Designing a minibinder for a pectinesterase inhibitor domain

How could a small protein grip a helical surface where a row of acidic side chains lay beside a hydrophobic patch? Carboxylates give up their water reluctantly unless offered polar partners, while nonpolar groups need a close fit. This was the problem posed by a pectinesterase inhibitor domain-containing protein from Stephania. All structures and binding outcomes here were predicted by computer, and none was measured.

The target sequence: MRPSLSCLLSISFFFTLFFHGAKSTNNLVPKTCKQMVQGDPQLRYNFCIAALEGPASKNHVNDLQGLGLVAGNLIKANASGIFSHIETLLKQKGLEPFYKGCLLDCQELYSGAIDEVRSAIDAFNLKDYFSANIRGSGVMDDSVTCEDGFKEKKGVVSPLTKMNDDMFQLCVIFLSITNMFH

The starting binder: MAFLYKSEDGELPDVRDVFLELMANLLAALIAADPGGDKQAIIREKKEERGEIQDQIIEDYKTGNLNVVEAQ

Predicted structure:
């Protein structure tokens, strides 16, 4: 309990709390992430925050439309990064044939993912949210198919598990945002 | 996958069952492929088929021929 003799400190304290509430106009990411996690138990709140806060701030995003574009562009960038990483892994010598085959399968899956997310972003920018959702779901399928392919032989460990999981999380974010525009 | 879309009424659409079955078919086709088979060609074929189904789903939605509902 604060003493009443700190009246000037109390005024400054309330002023800070008031501006903290006004800062809530910049709380688009935490608010949206909370809403999406409530609707989808597979989405991790801390991932959502970590993925969106930086890019949303950098691009001065102030609405859900802009936030969806951030998510779509993150998917595109991550698909490119995953594709390049697979190319690097495939340059290694002596890869076990099944493992190498899984990497080649993932390379094929991700080679088309950039075009798939571009199509979804184009639809999203036209405010065609249903099309954006359906198109974007293909990239999510690519990430799951890549990861699960490694599980078909006992004792094989995917080198892409984190990258595929991150892609899956980004796709959940994008799809969830498209669903909010009804 | 209840997370792909939702209905105008908040119920899951019949489209979910079709799309999920197609997704399962891609992985299943890879699993069933002969060890010497061209898995990358199978991926290309199945992704093209997925694209055609996505096009049909979108067309049916836009023309009012699709009941779209969210999973419970």
């Amino acid at each position: 309990m604060r003493p009443s003799l700190s009246c000037l400190l109390s005024i400054s304290f309330f002023f800070t709390l008031f501006f903290h509430g006004a800062k809530s106009t910049n709380n688009l990411v935490p608010k949206t992430c909370k809403q999406m996690v409530q609707g989808d138990p597979q989405l991790r709140y801390n991932f959502c925050i970590a993925a969106l806060e930086g890019p949303a701030s950098k691009n001065h995003v102030n609405d859900l439309q802009g936030l969806g574009l951030v998510a779509g562009n993150l998917i595109k960038a991550n698909a490119s990064g995953i594709f390049s990483h697979i190319e690097t892994l495939l340059k290694q010598k002596g890869l076990e044939p099944f493992y190498k085959g899984c990497l080649l399968d993932c390379q094929e899956l991700y080679s088309g993912a950039i075009d798939e997310v571009r199509s979804a972003i184009d639809a999203f920018n036209l405010k065609d949210y249903f099309s954006a959702n359906i198109r974007g779901s293909g990239v999510m399928d690519d990430s799951v198919t890549c990861e699960d392919g490694f599980k078909e032989k006992k004792g094989v460990v995917s080198p892409l598990t984190k990258m595929n999981d991150d892609m899956f999380q980004l796709c959940v974010i994008f799809l969830s945002i498209t669903n909010m525009f009804h | 996958m209840a997370f792909l879309y939702k209905s105008e009424d908040g119920e899951l659409p019949d489209v979910r069952d079709v799309f999920l079955e197609l997704m399962a078919n891609l992985l299943a086709a890879l699993i069933a492929a002969d060890p010497g088979g061209d898995k990358q060609a199978i991926i290309r074929e199945k992704k093209e088929e997925r694209g055609e189904i996505q096009d049909q789903i979108i067309e049916d939605y836009k023309t009012g021929n699709l009941n779209v509902v969210e999973a419970q």

The 72-residue binder made most of its contacts through its second helix. There, Arg44, Lys47 and Arg50 faced the target's acids, while Ile57, Ile58 and Tyr61 covered the patch around target Phe130 and Ile134. A script chose the mutations, all in the binder, and each variant was built on and compared with the best design so far, called the template.

1. Tyr5→Ile in the first strand, with Gly51→Asp and Tyr61→Ile in the second helix, ranked worse than the starting design. Position 5 lost a glancing contact with target Asn179, while Ile61 still rested against target Phe130. Asp51 brought a negative charge near target Glu116, the binder shifted, and its Lys47 lost a salt bridge to target Asp142. Repulsion was a plausible cause, though it could not be separated from the loss of the aromatic rings.

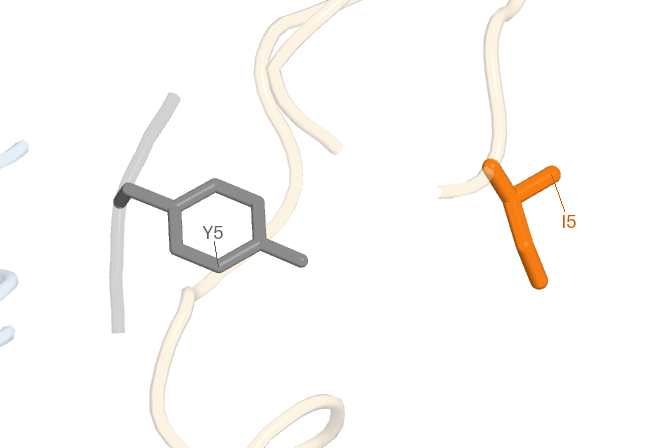
Tyr5→Ile with the old binder overlaid on the new pose, the old side chain gray and the new orange; target residues, blue in close-ups, were too distant to draw. Only one of the repeated predictions is pictured each time, with dashes for its possible hydrogen bonds; the discussion ignores those that don't recur across predictions.

2. Lys62→Arg, late in the second helix, left predicted binding about the same. Lysine had formed a salt bridge with target Asp128, whereas arginine found no lasting partner. That pairing therefore seemed to contribute little, as is common for salt bridges exposed to water. The template was retained.

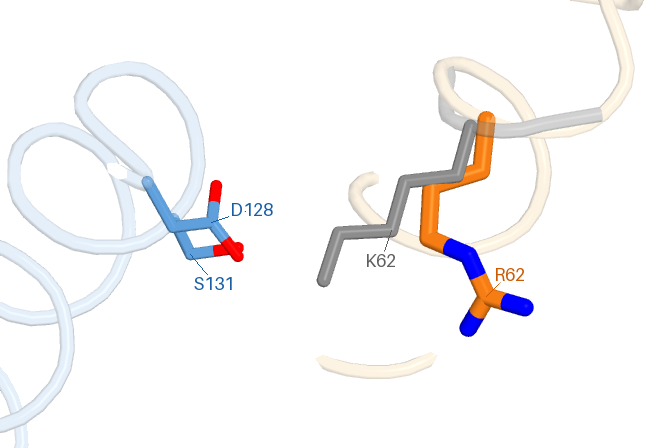
Lys62→Arg with target Asp128 and Ser131.

3. Gly51→Arg made no appreciable difference to the ranking. Like glycine, the much longer arginine only grazed target Arg135. This position in the second helix apparently had room for a large, flexible side chain without profiting from it, and the mutation was not kept.

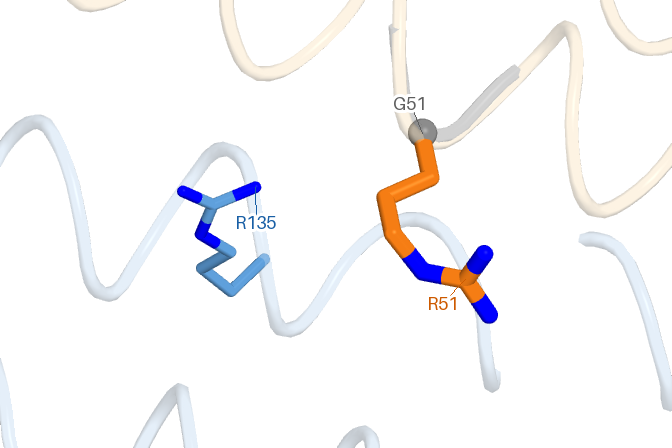
Gly51→Arg beside target Arg135.

4. With Phe3→Val, Lys47→Val and Arg50→Leu, predicted binding was far weaker, and the binder could not be placed reliably. In the template, Lys47 had paired with target Glu116 and Asp142, and Arg50 with those acids and Asp141; both also hydrogen-bonded to the target backbone. Nonpolar replacements could supply none of this, which probably explained much of the drop, although the first strand's lightly engaged Phe3 was removed too.

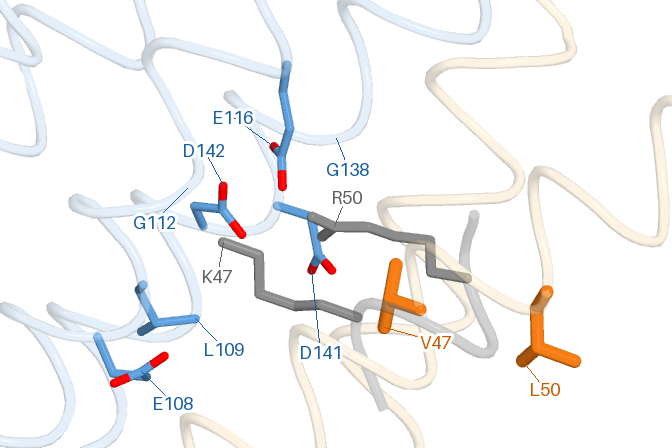
Arg50→Leu and Lys47→Val overlaid on the earlier pose, with target residues including Glu116, Asp141 and Asp142.

5. Lys39→Tyr, Gln54→Phe and Ile58→Trp, all in the second helix, ranked far worse. Lys39 had lain against target Asp105, Gln54 had hydrogen-bonded to the backbone of target Ile134, and Ile58 had nestled among target Phe130, Ser131, Ile134 and Arg135. Bulky rings may have crowded this face, and phenylalanine could not replace the hydrogen bond, but the modelled complex was too uncertain to show what happened.

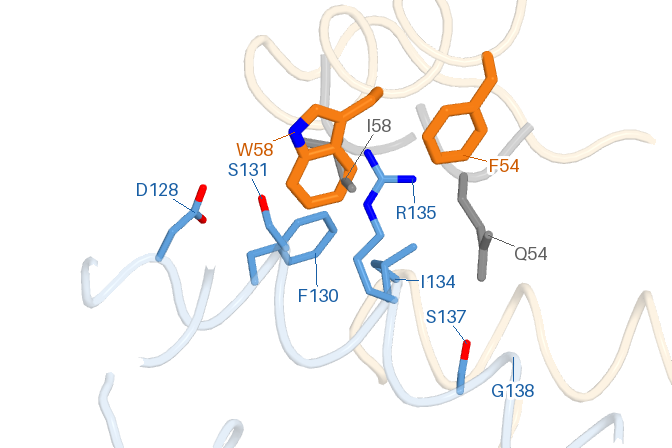
Gln54→Phe and Ile58→Trp overlaid on the earlier pose, with target residues including Phe130, Ile134 and Arg135.

6. Met1→Phe, Leu30→Thr and Ile58→His were together predicted to diminish binding. Position 1 stayed free of the target, and Thr30 in the first helix settled against target Thr145. His58 hydrogen-bonded to target Asp128 and still touched Ser131, but gave up isoleucine's contacts with target Phe130, Ile134 and Arg135. Exchanging nonpolar packing for a polar bond was the likeliest cost. The starting design remained the template.

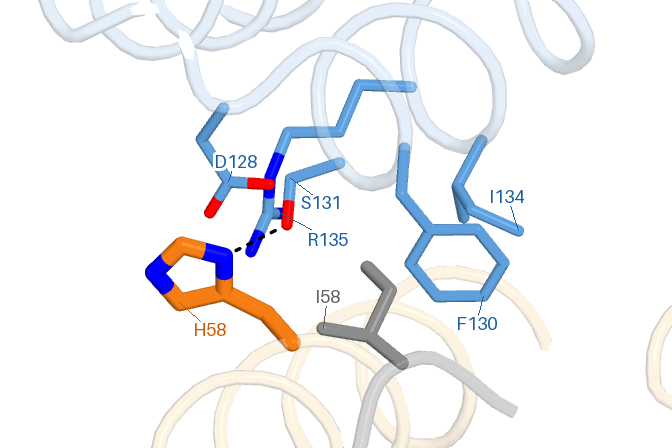
Ile58→His among target Asp128, Phe130, Ser131, Ile134 and Arg135.

7. Pro13→Arg, Lys39→Arg and Gly51→Arg were together predicted to boost binding. Arg39 formed a salt bridge with target Asp105, which lysine had merely touched. Arg13 in the second strand had no stable target contact, and Arg51 only brushed target Arg135. The binder also shifted, bringing its Phe3 onto target Phe130 and its Phe19 onto target Ile134. The salt bridge, the new seating or extra positive charge near an acidic surface could each have helped. All three mutations were carried into the new template.

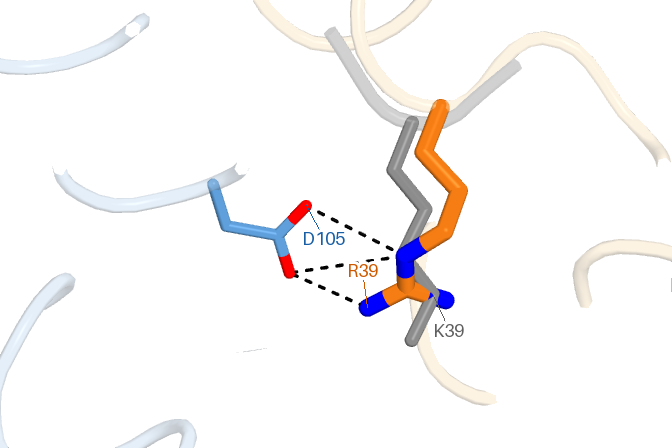
Lys39→Arg beside target Asp105.

8. Glu45→Arg, in the second helix, ranked worse than this new template. Neither side chain engaged the target consistently, so the contacts offered no explanation. Adding positive charge was evidently not enough in itself, even against an acidic site.

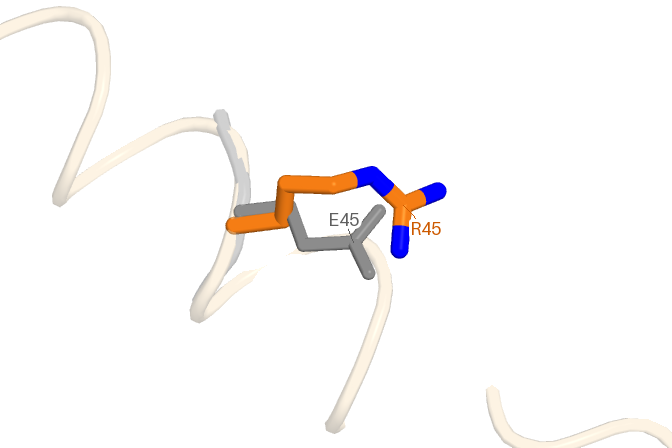
Glu45→Arg, with no target residue near enough to draw.

9. Predicted binding was weaker after Lys47→Arg. In the template, this mid-helix lysine paired with target Glu116 and hydrogen-bonded to the backbone of target Glu108 and Leu109. Arginine kept the Glu108 backbone bond and touched target Gly112, but moved its salt bridge to Glu108 and let go of Leu109. Binder Ile58 also lost contact with target Arg135. With the charge unchanged, the result suggested that lysine's compact tip fitted better than arginine's broad, flat one.

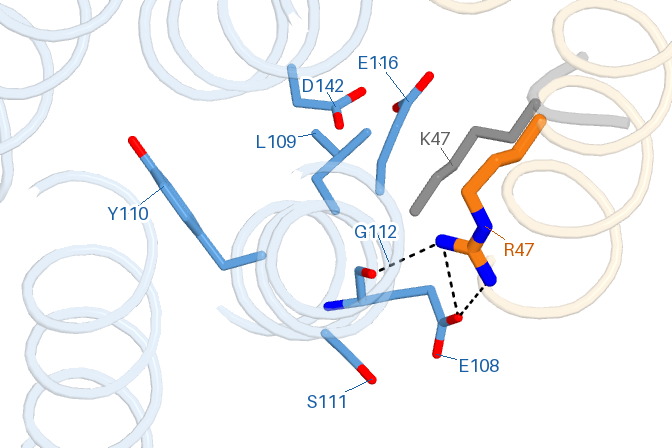
Lys47→Arg with target residues including Glu108, Leu109, Gly112 and Glu116.

10. Asp14→Leu, Lys47→Arg and Lys62→Arg ranked about level with the template. Arg47 again turned to target Glu108, Arg62 lost the link to target Asp128, and position 14 in the second strand stayed off the interface. Something apparently offset the cost of Arg47, perhaps the new contacts of binder Leu27 with target Thr145 and binder Leu30 with target Asp105. None of these mutations was adopted.

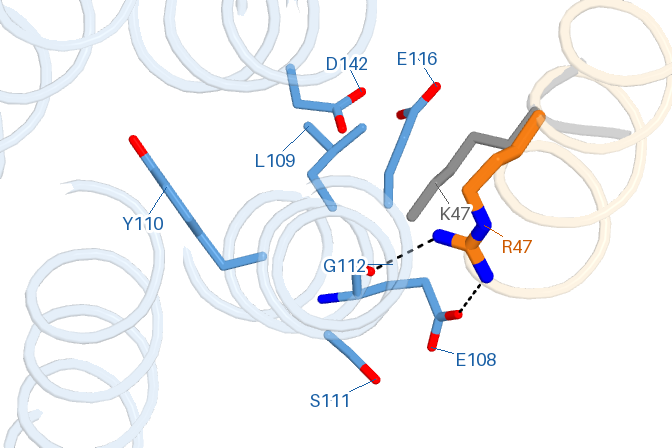
Lys47→Arg in this variant, with target residues including Glu108, Gly112 and Glu116.

11. Predicted binding was stronger after Lys46→His. This second-helix lysine had no steady partner on the target, whereas histidine hydrogen-bonded to target Asp141. Its shorter, less flexible side chain may have held a donor at a suitable distance from the acid. Elsewhere, binder Phe3 gained contacts with target Tyr129, Asn133 and Asn179 while some first-helix contacts lapsed, so the benefit may have been partly indirect. This variant became the template.

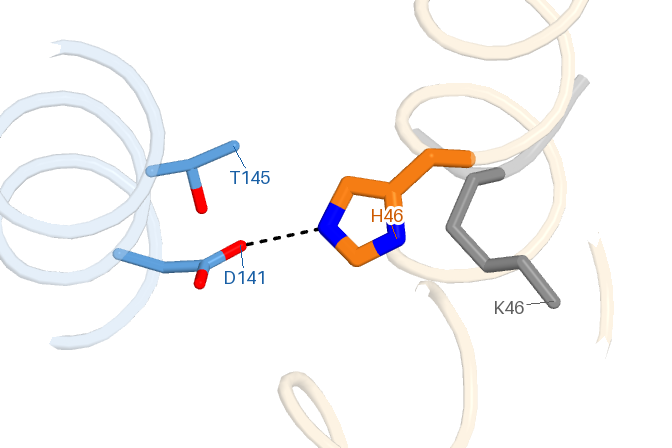
Lys46→His with target Asp141 and Thr145.

12. Phe3→Ser was predicted to diminish binding. In the first strand, phenylalanine had sat among target Tyr129, Phe130, Asn133, Asn179 and His182, with a backbone hydrogen bond to Asn179. Small, polar serine scarcely reached Asn179 and His182, and binder Arg16 lost its salt bridge to target Asp40. The ring appeared to anchor this part of the interface, and the template kept it.

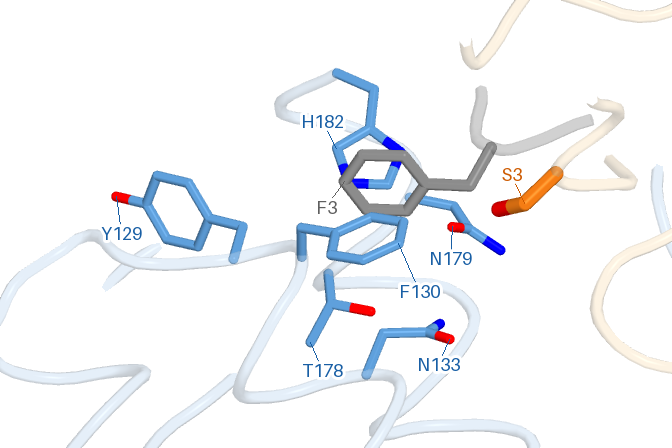
Phe3→Ser with target residues including Tyr129, Phe130, Asn179 and His182.

13. Glu8→Lys in a loop, Ala24→Lys in the first helix and Glu48→Lys in the second ranked worse. None of these positions held a target contact before or after. Binder Phe3 lost target Tyr129 and binder Arg16 lost target Asp40, while other contacts formed along the first helix. Any effect seemed indirect, and the contacts did not reveal its origin.

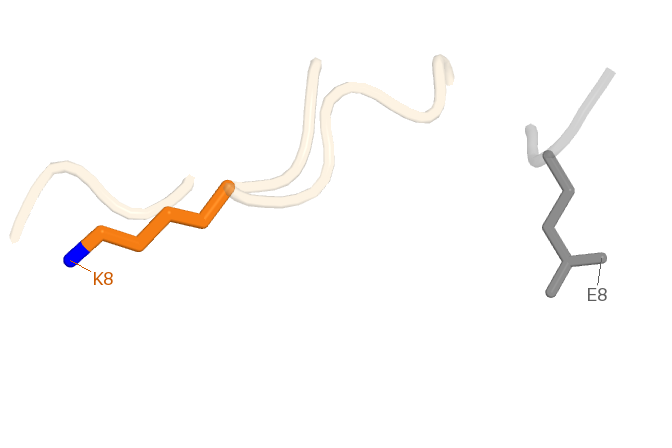
Glu8→Lys with the old binder overlaid on the new pose and no target residue within drawing range.

14. Combining Leu20→Val, Leu27→Asn and Gln54→Tyr weakened predicted binding. In the first helix, the shorter Val20 no longer reached target Met140 and Asp141, while position 27 remained at the fringe of target Thr145. Tyr54 still leaned on target Ile134 but lacked glutamine's hydrogen bonds to that residue's backbone and to target Glu116. Either the lost packing or the lost bonds could have been responsible.

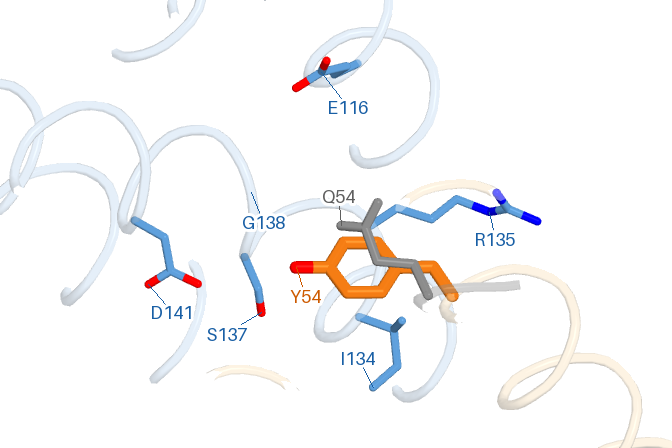
Gln54→Tyr with target residues including Glu116, Ile134 and Arg135.

15. With Arg39→Lys, His46→Tyr and Glu49→Leu, all in the second helix, predicted binding was essentially unchanged. Arg39 had by now paired with target Glu152, and lysine paired with target Asp105 instead. Tyr46 preserved the hydrogen bond to target Asp141, and position 49 stayed clear of the target. The replacements at 39 and 46 seemed to do similar chemical jobs, and the template stood.

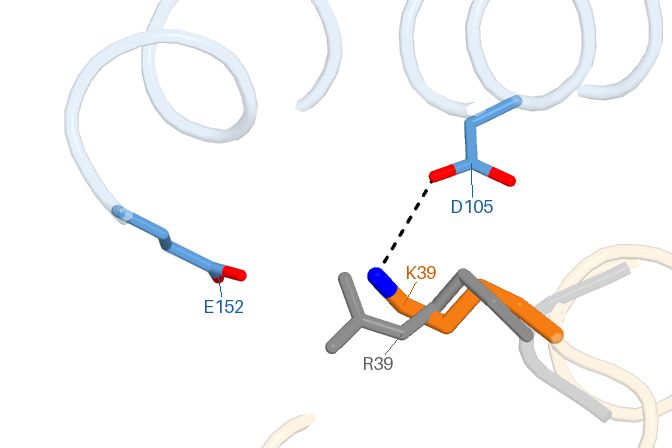
Arg39→Lys with target Asp105 and Glu152.

16. Phe3→Leu, Arg39→Ala and Gln54→His ranked far worse. Leu3 only skimmed target Phe130, leaving the ring's other partners behind. Ala39 could form no salt bridge with target Glu152, and His54 touched target Ile134 without reproducing glutamine's hydrogen bonds. The binder shifted as well. Loosening several separate attachments at once probably accounted for the large drop, though their shares were unknown.

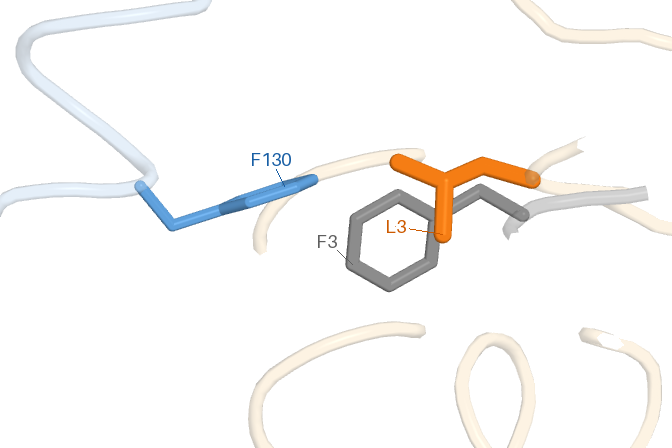
Phe3→Leu beside target Phe130, with the old binder overlaid on the new pose.

17. Glu11→His, in the second strand, left the ranking about where it was. Neither residue made a persistent contact with the target, consistent with a tolerant position outside the interface. The mutation was not carried forward.

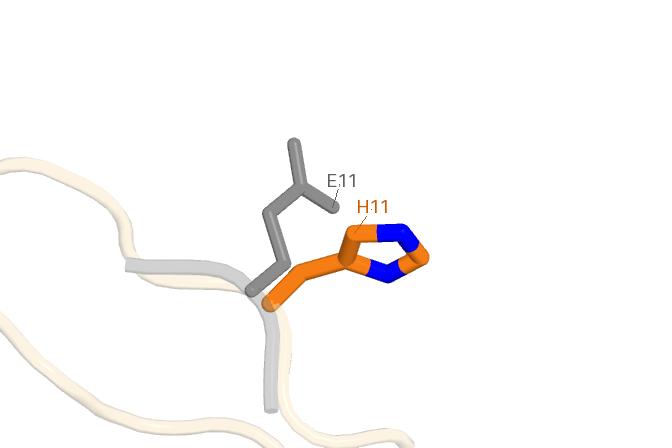
Glu11→His, with no target residue close enough to show.

The best design overall was variant 11, which carried Pro13→Arg, Lys39→Arg, Lys46→His and Gly51→Arg. It ranked far better than the starting design, and its interface was predicted with confidence.

Its sequence: MAFLYKSEDGELRDVRDVFLELMANLLAALIAADPGGDRQAIIREHKEERREIQDQIIEDYKTGNLNVVEAQ

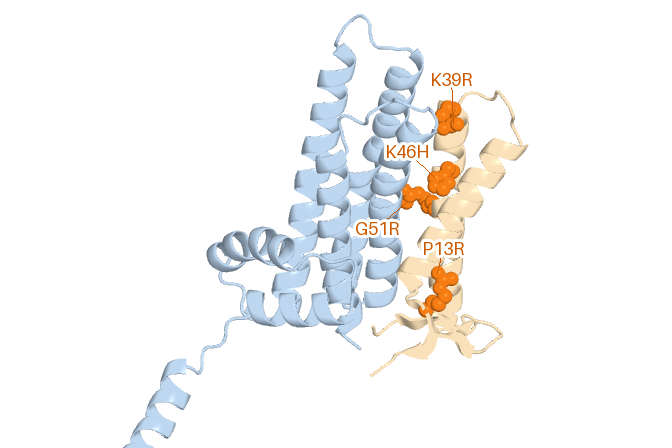
The final complex, with the target pale blue, the binder pale orange and side chains that differed from the start as orange spheres.

What, then, did this target want? Along its acidic stretch, the predictions favored well-placed cations and hydrogen-bond donors on the binder's second helix: arginine or lysine at 39 near target Asp105 and Glu152, Arg44 and Lys47 by target Glu108, and Arg50 among target Glu116, Asp141 and Asp142. They favored histidine at 46 facing target Asp141, with tyrosine a possible substitute, and glutamine at 54 linking target Glu116 to the backbone of Ile134.

On the less polar surface, they favored an aromatic ring at binder position 3 beside target Tyr129 and Phe130, isoleucine at 58 against target Ile134, and leucine at 20 reaching target Met140. Single mutations supported the choices at 3, 46 and 47; the rest were inferred from contacts or combined changes. The predictions argued against making 47 and 50 nonpolar, putting rings at 54 and 58, shrinking Phe3 and, more tentatively, placing an acid at 51. Positive charge added away from the interface brought no dependable gain, so the better guide was whether each side chain could reach a suitable partner.